The target is a nucleotidyltransferase family protein from Mycobacteriales, possibly just one domain of it.

Target sequence: SVRAGLAEADRMRADYAVLHVIDTPDVGPAVVARVLGRAVSSGSGLARAYFGDRPGHPVVIARRHWPALLKRLSGDRGAGDYLRDRPDVENVECGDLAGGQDIDEP

Starting nanobody (VHH), numbered sequentially along the chain: QVQLQESGGGLVQPGGSLRLSCAASGDIRSFLLDGWYRQSPGKQRELVATISSGGLTIHVYSVKGRFTISRENAKNAWYLQMNSLKPEDTGVYYCHALSRGGFLSWGQGTQVTVSS

Structure prediction before any mutation:
Amino acid sequence: SVRAGLAEADRMRADYAVLHVIDTPDVGPAVVARVLGRAVSSGSGLARAYFGDRPGHPVVIARRHWPALLKRLSGDRGAGDYLRDRPDVENVECGDLAGGQDIDEP
Amino acid sequence: QVQLQESGGGLVQPGGSLRLSCAASGDIRSFLLDGWYRQSPGKQRELVATISSGGLTIHVYSVKGRFTISRENAKNAWYLQMNSLKPEDTGVYYCHALSRGGFLSWGQGTQVTVSS
């Protein structure tokens, strides 16, 4: 869960958490690098992958947001709701990377 | 906790070359991404290059063709070969590792200065 993941991140003293769907290591390295890079270089430390009009993964959240995120996790509300309410989230277009030009050639 | 240590920074003239090294305290095969960010004075830290556990390399457009990232699993290390250096490449270079659990760690930084 998000709560368990952030507790592990805190134990490891991480500065950012990258939240993504499990079992997609091949789909993601270029997408992950782009979204993480945008979060790191933003003022907010918040970024999310978009594929056209559809939000997706990964979601990157700087450590300073974790306490507020944890307070907002109740019932069926998740990290997506926290980001939806914020005007400062970097919405990172990744549709060109989902097109699959990654990798078959060096 | 993973510890990362950069080396190889220094002062170089425009057009010169430097090779940065990052040594990790753990098995780097456990990382999803390893790489380099840099921070110029007065700016935010920005991605330079990264390499995935599967060997995919990613370079930002401003360094593509000039910088090459590589890794050496046996030494738990990765490298940034920087050629054709320009003054705008000046900054503190940080190695980074992203764990498979999604957690980013940084090194301490090494200064690269490109000036006449």

All structures and changes in binding described here were predicted by computation, not measured.

The first variant changed L to I at position 33 in CDR1, where the leucine lay against V32 and A33 of a target helix. This was computed to be unfavorable. The isoleucine kept target A33 and reached P29 but lost V32, so branching close to the backbone probably suited this surface less well. The starting nanobody remained the parent.

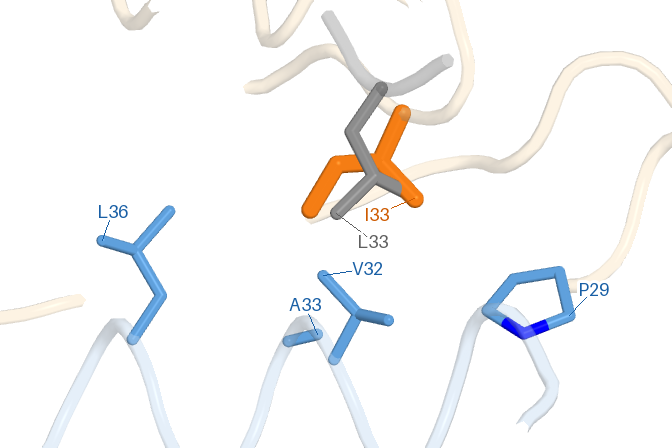
L to I at position 33 near target P29, V32, A33 and L36, with the old side chain gray, the new one orange and target residues blue. These views use one predicted model apiece and draw its polar contacts as dashes; some don't hold up in repeat predictions, and the text doesn't count them.

That same leucine, with its contacts to target V32 and A33, was next changed from L to Y at position 33. The mutation was predicted to be very damaging, and no reliable bound structure emerged. An aromatic ring may be too bulky this close to the helix.

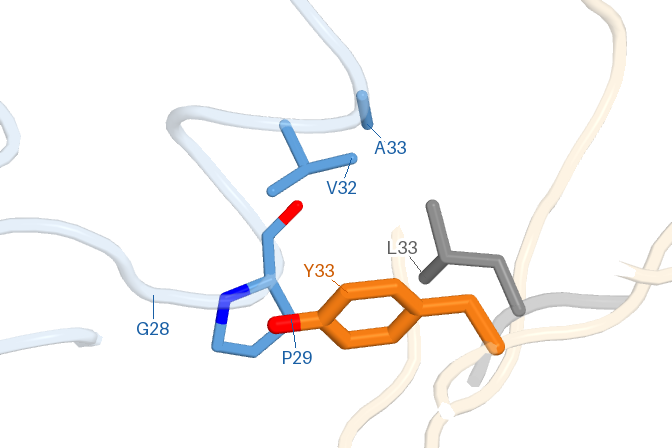
L to Y at position 33, with target G28, P29, V32 and A33.

One residue earlier came L to R at position 32, replacing a leucine that only grazed target V32. It was expected to hurt binding. The arginine brushed target H20, V27 and V32 without settling against any of them, plausibly because a charged group had little to gain on this largely nonpolar patch.

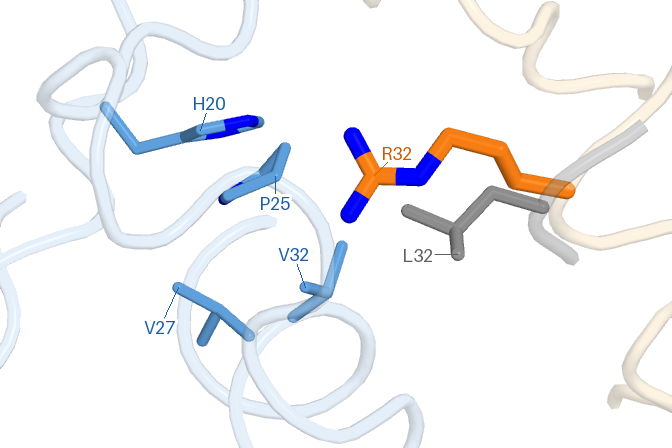
L to R at position 32, with target H20, P25, V27 and V32.

In CDR3, G to D at position 102 replaced a glycine whose backbone hydrogen-bonded to that of V18, on a target strand. The result was computed to be strongly unfavorable, and the complex could not be modelled with confidence. Aspartate may have disturbed the backbone pairing or brought a charge too near the valine.

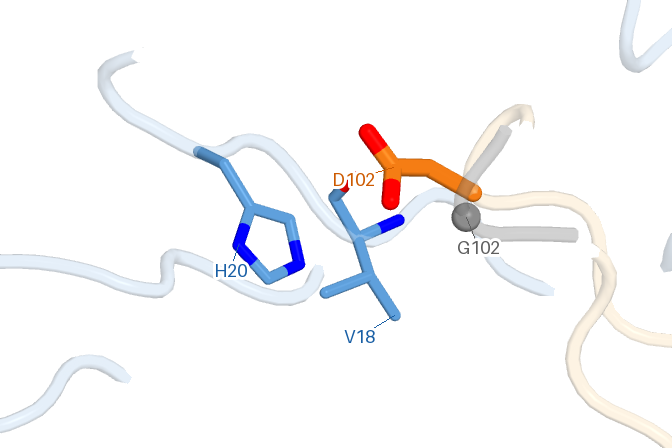
G to D at position 102, with target V18 and H20.

The next variant combined L to W at position 33 with R to H at position 100. The leucine rested on target V32 and A33, while the CDR3 arginine had no consistent partner. Together they were expected to hurt badly, leaving no dependable binding geometry. An oversized tryptophan would fit the tyrosine result, though the histidine could have contributed.

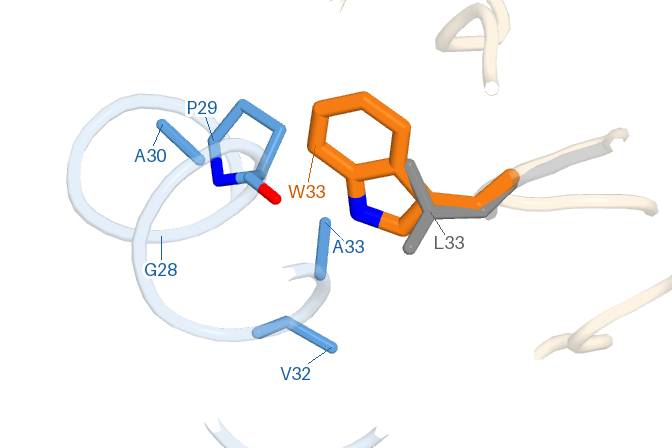
L to W at position 33, laid onto the parent's pose, with target G28, P29, A30, V32 and A33.

The leucine that skimmed target V32 was then changed from L to Y at position 32. This was predicted to be advantageous, and the variant became the parent. The tyrosine packed against target V21, P29 and V32, although binder F103 lost contact with target A14. The ring likely covered a hydrophobic patch that leucine had scarcely reached.

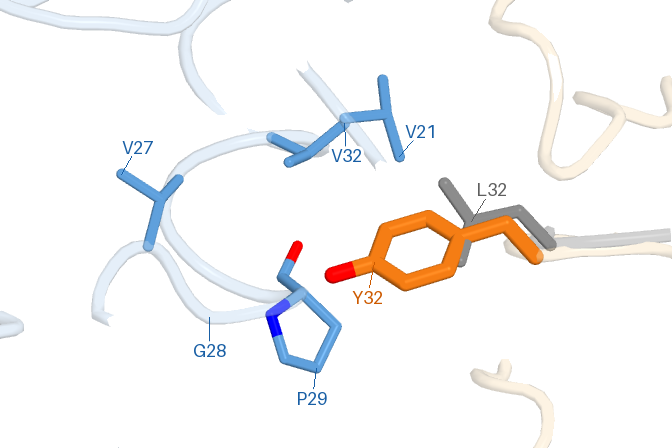
L to Y at position 32, with target V21, V27, G28, P29 and V32.

With Y32 in place, L to M at position 33 again replaced the residue lying on target V32 and A33. It was predicted to be tolerated, with essentially no change, and the parent kept its leucine. Methionine touched target P29 and A33, much as isoleucine had. Since their outcomes differed, losing V32 was probably not decisive in itself, and the flexible methionine may simply have fitted more easily.

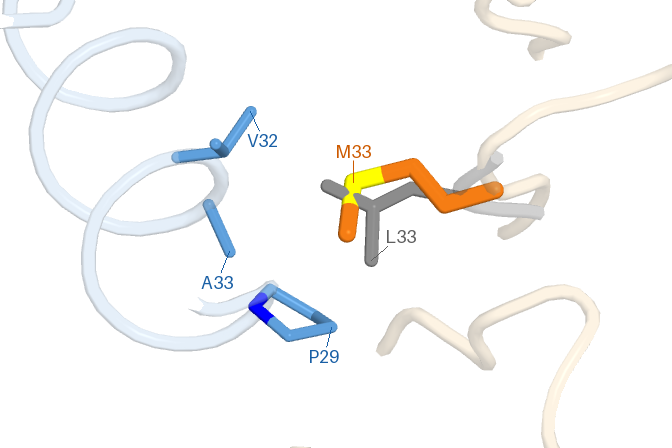
L to M at position 33, with target P29, V32 and A33.

Y to G at position 32 was paired with I to Y at position 58 in CDR2. The tyrosine had covered target V21, P29 and V32, and the isoleucine had touched target A30. The pair was computed to be highly unfavorable and gave no trustworthy complex. Removing the ring at 32 was a plausible cause, but crowding at 58 could not be excluded.

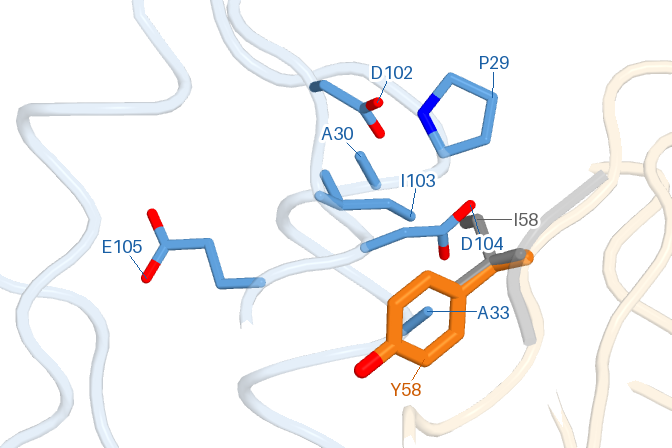
I to Y at position 58, with target P29, A30, A33 and D102 through E105.

Another variant made the single mutation Y to W at position 32, on the patch formed by target V21, P29 and V32. The prediction was that it would hurt. Tryptophan contacted target G28, P29 and V32 but gave up V21, suggesting that the larger ring could not sit where tyrosine did.

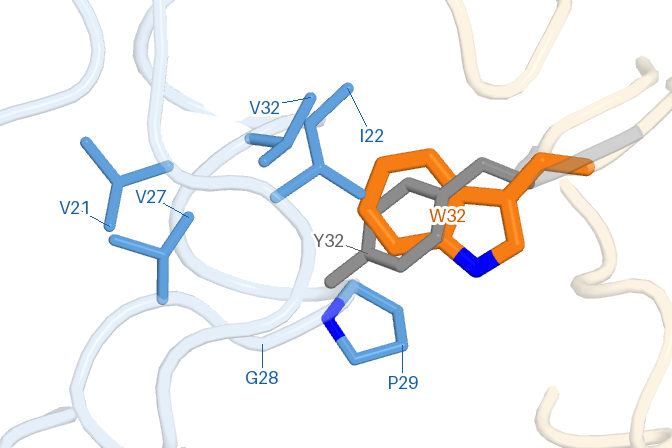
Y to W at position 32, with target V21, I22, V27, G28, P29 and V32.

Next, L to I at position 56 came with G to L at position 102. The CDR2 leucine had only glancing contacts with target P29, A30, G100 and D102, and the glycine paired with the backbone of target V18. This combination was computed to be unfavorable. The new L102 kept that hydrogen bond and added packing on target V18 and H20, while I56 just grazed P29. These contacts did not explain the setback, and either mutation could have been responsible.

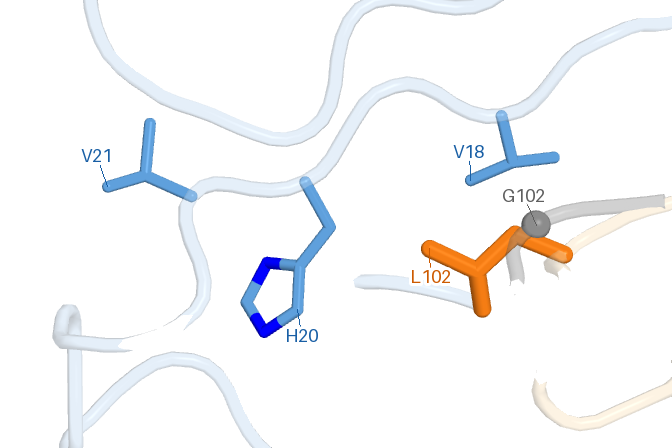
G to L at position 102, with target V18, H20 and V21.

Further along CDR3 came L to W at position 104. This leucine formed a backbone hydrogen bond with target Y16 and laid its side chain against target Y16 and L36. The mutation was predicted to be severely damaging, with no convincing bound arrangement. The space between the target's strand and helix was probably too small for tryptophan.

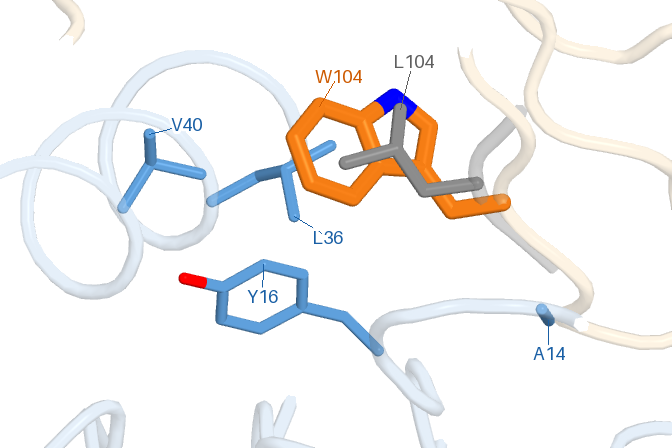
L to W at position 104, with target A14, Y16, L36 and V40.

Back in CDR1, Y to H at position 32 swapped the ring resting on target V21, P29 and V32. This was expected to hurt. Histidine retained only a faint contact with V32, and was presumably too small and polar to cover the patch.

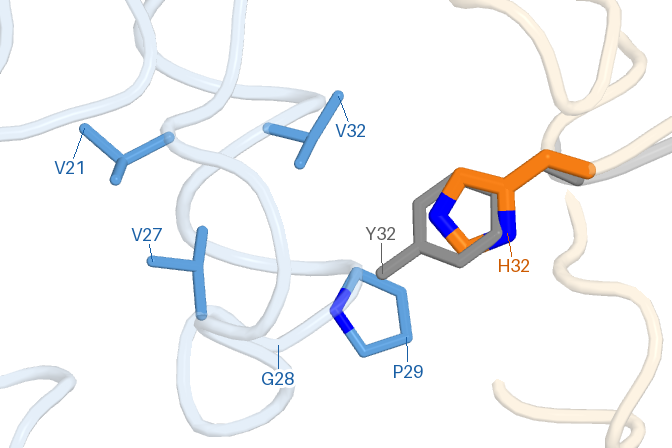
Y to H at position 32, with target V21, V27, G28, P29 and V32.

In CDR2, T to I at position 57 replaced a threonine in marginal contact with target D102. The computed effect was unfavorable. Isoleucine found no lasting partner, and the salt bridge between binder K64 and target D104 disappeared. A nonpolar residue may have been a poor neighbor for this acidic loop.

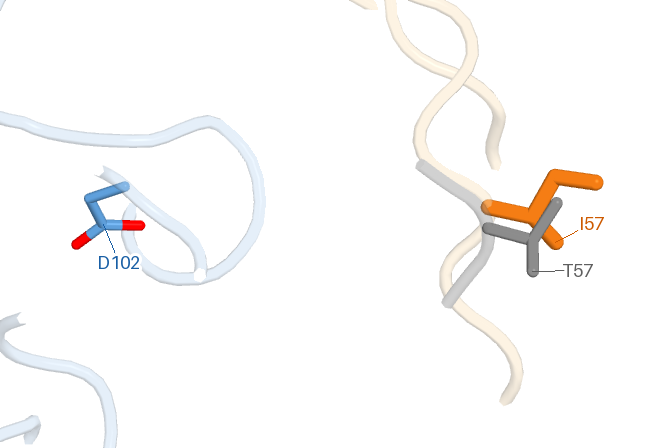
T to I at position 57, with target D102.

The leucine that was hydrogen-bonded to target Y16 and packed against Y16 and L36 was then changed from L to F at position 104. This was expected to help, and it was carried into the new parent. Phenylalanine kept those contacts and also bonded to the backbone of target D15. Nearby, binder W106 gained a backbone hydrogen bond to D15, while binder Q1 and D27 reached target R13 and M12, respectively. A single ring seemed to fill the space better than leucine without the bulk of tryptophan.

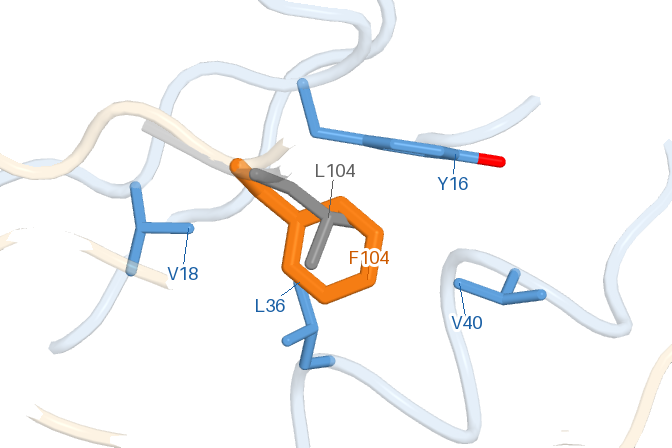
L to F at position 104, with target Y16, V18, L36 and V40.

G to D at position 101 altered a CDR3 glycine that hardly touched target V18. It was predicted to be neutral, so the parent stayed as it was. The aspartate was just as distant, and probably faced solvent, where a charge would cost little.

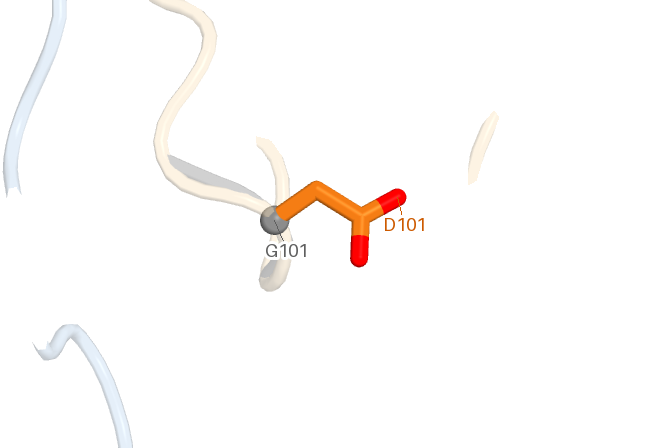
G to D at position 101, with no target residue close enough to be drawn.

The following variant joined F to L at position 103 with S to K at position 105. The phenylalanine lay on E8, A9 and M12 of a target helix, and the serine lightly brushed target R13, A14 and D15. The pair was computed to be favorable, and both mutations entered the parent. L103 kept A9 and M12, K105 hydrogen-bonded to the backbone of R13, and binder D27 lost its contact with M12. The longer reach of lysine may have helped, but neither mutation was tested alone.

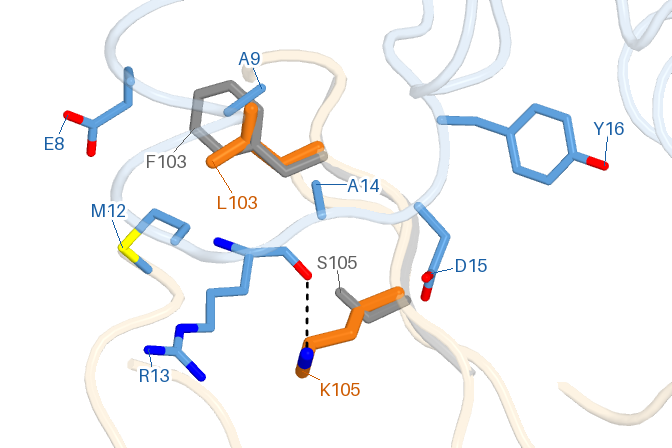
F to L at position 103 and S to K at position 105, with target E8, A9 and M12 through Y16.

Then F to I at position 104 was combined with K to Q at position 105. The phenylalanine had backbone bonds to target D15 and Y16 and packed on Y16 and L36, while the lysine bonded to the backbone of target R13. Binding was expected to suffer greatly. I104 still packed against target Y16, V18 and L36 but lost the backbone pairing, and Q105 merely grazed M12. Binder Q1 also let go of target R13, and binder Y37 lost its hydrogen bond to target G37. The lost hydrogen bonds were a likely cause, though the blame could not be divided between the mutations.

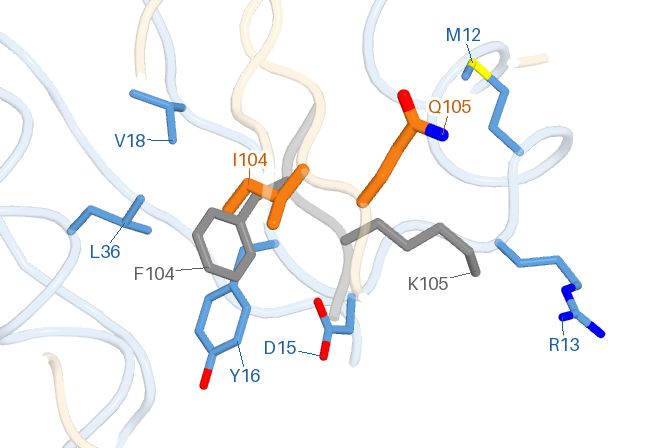
F to I at position 104 and K to Q at position 105, with target M12, R13, D15, Y16, V18 and L36.

In CDR2, H to K at position 59 replaced a histidine at the fringe of target D104. This was predicted to be tolerated without any clear gain, and it was not kept. Despite the acidic residue nearby, lysine formed no persistent contact.

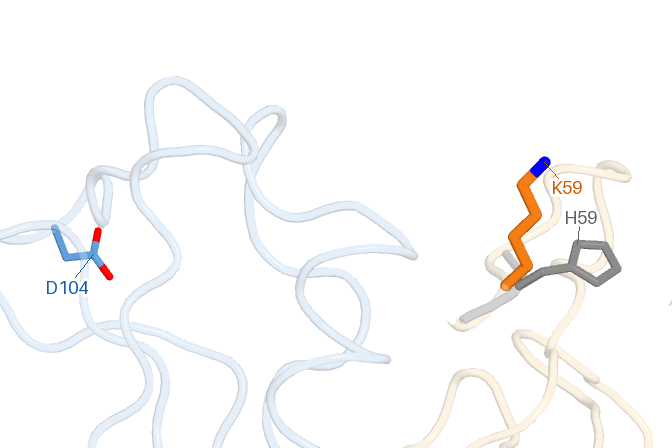
H to K at position 59, with target D104.

The best design overall carried Y32, L103, F104 and K105. It had a confidently modelled interface and was predicted to bind far better than the starting nanobody.

Its sequence: QVQLQESGGGLVQPGGSLRLSCAASGDIRSFYLDGWYRQSPGKQRELVATISSGGLTIHVYSVKGRFTISRENAKNAWYLQMNSLKPEDTGVYYCHALSRGGLFKWGQGTQVTVSS

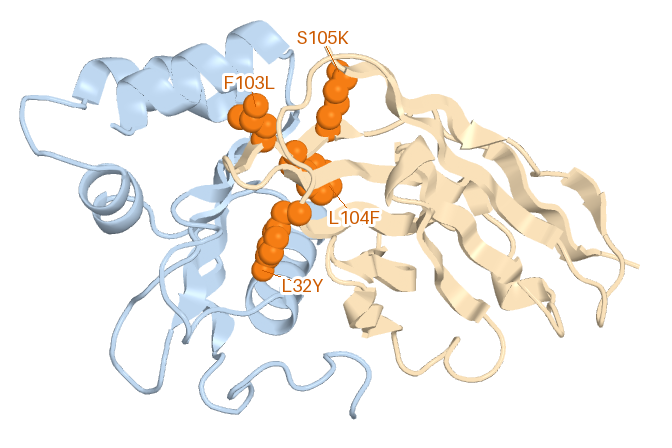
The whole final complex, with the target pale blue, the binder pale orange and side chains that differ from the start as orange spheres.

For this target, the predictions favored a CDR3 that paired its backbone with the target strand, through binder G102 to V18 and binder F104 to D15 and Y16. Position 104 did best with phenylalanine against target Y16 and L36. Leucine at 103 and lysine at 105 were favored as a pair, supplying nonpolar contact with target A9 and M12 and a hydrogen bond to the R13 backbone.

In CDR1, the predictions favored tyrosine at 32 on the hydrophobic patch around target V21 and P29, and leucine or methionine at 33 against the helix. Binder Y37, R45 and W106 also packed on target V40, although these positions were never varied.

The mutations to avoid, according to the predictions, were aromatic rings or isoleucine at 33, tryptophan at 104, arginine, histidine or tryptophan at 32, aspartate at 102 and isoleucine at 57. Charges at the peripheral positions 59 and 101 were tolerated but added nothing. Overall, the models favored closely sized, mostly nonpolar side chains that left the backbone pairing intact.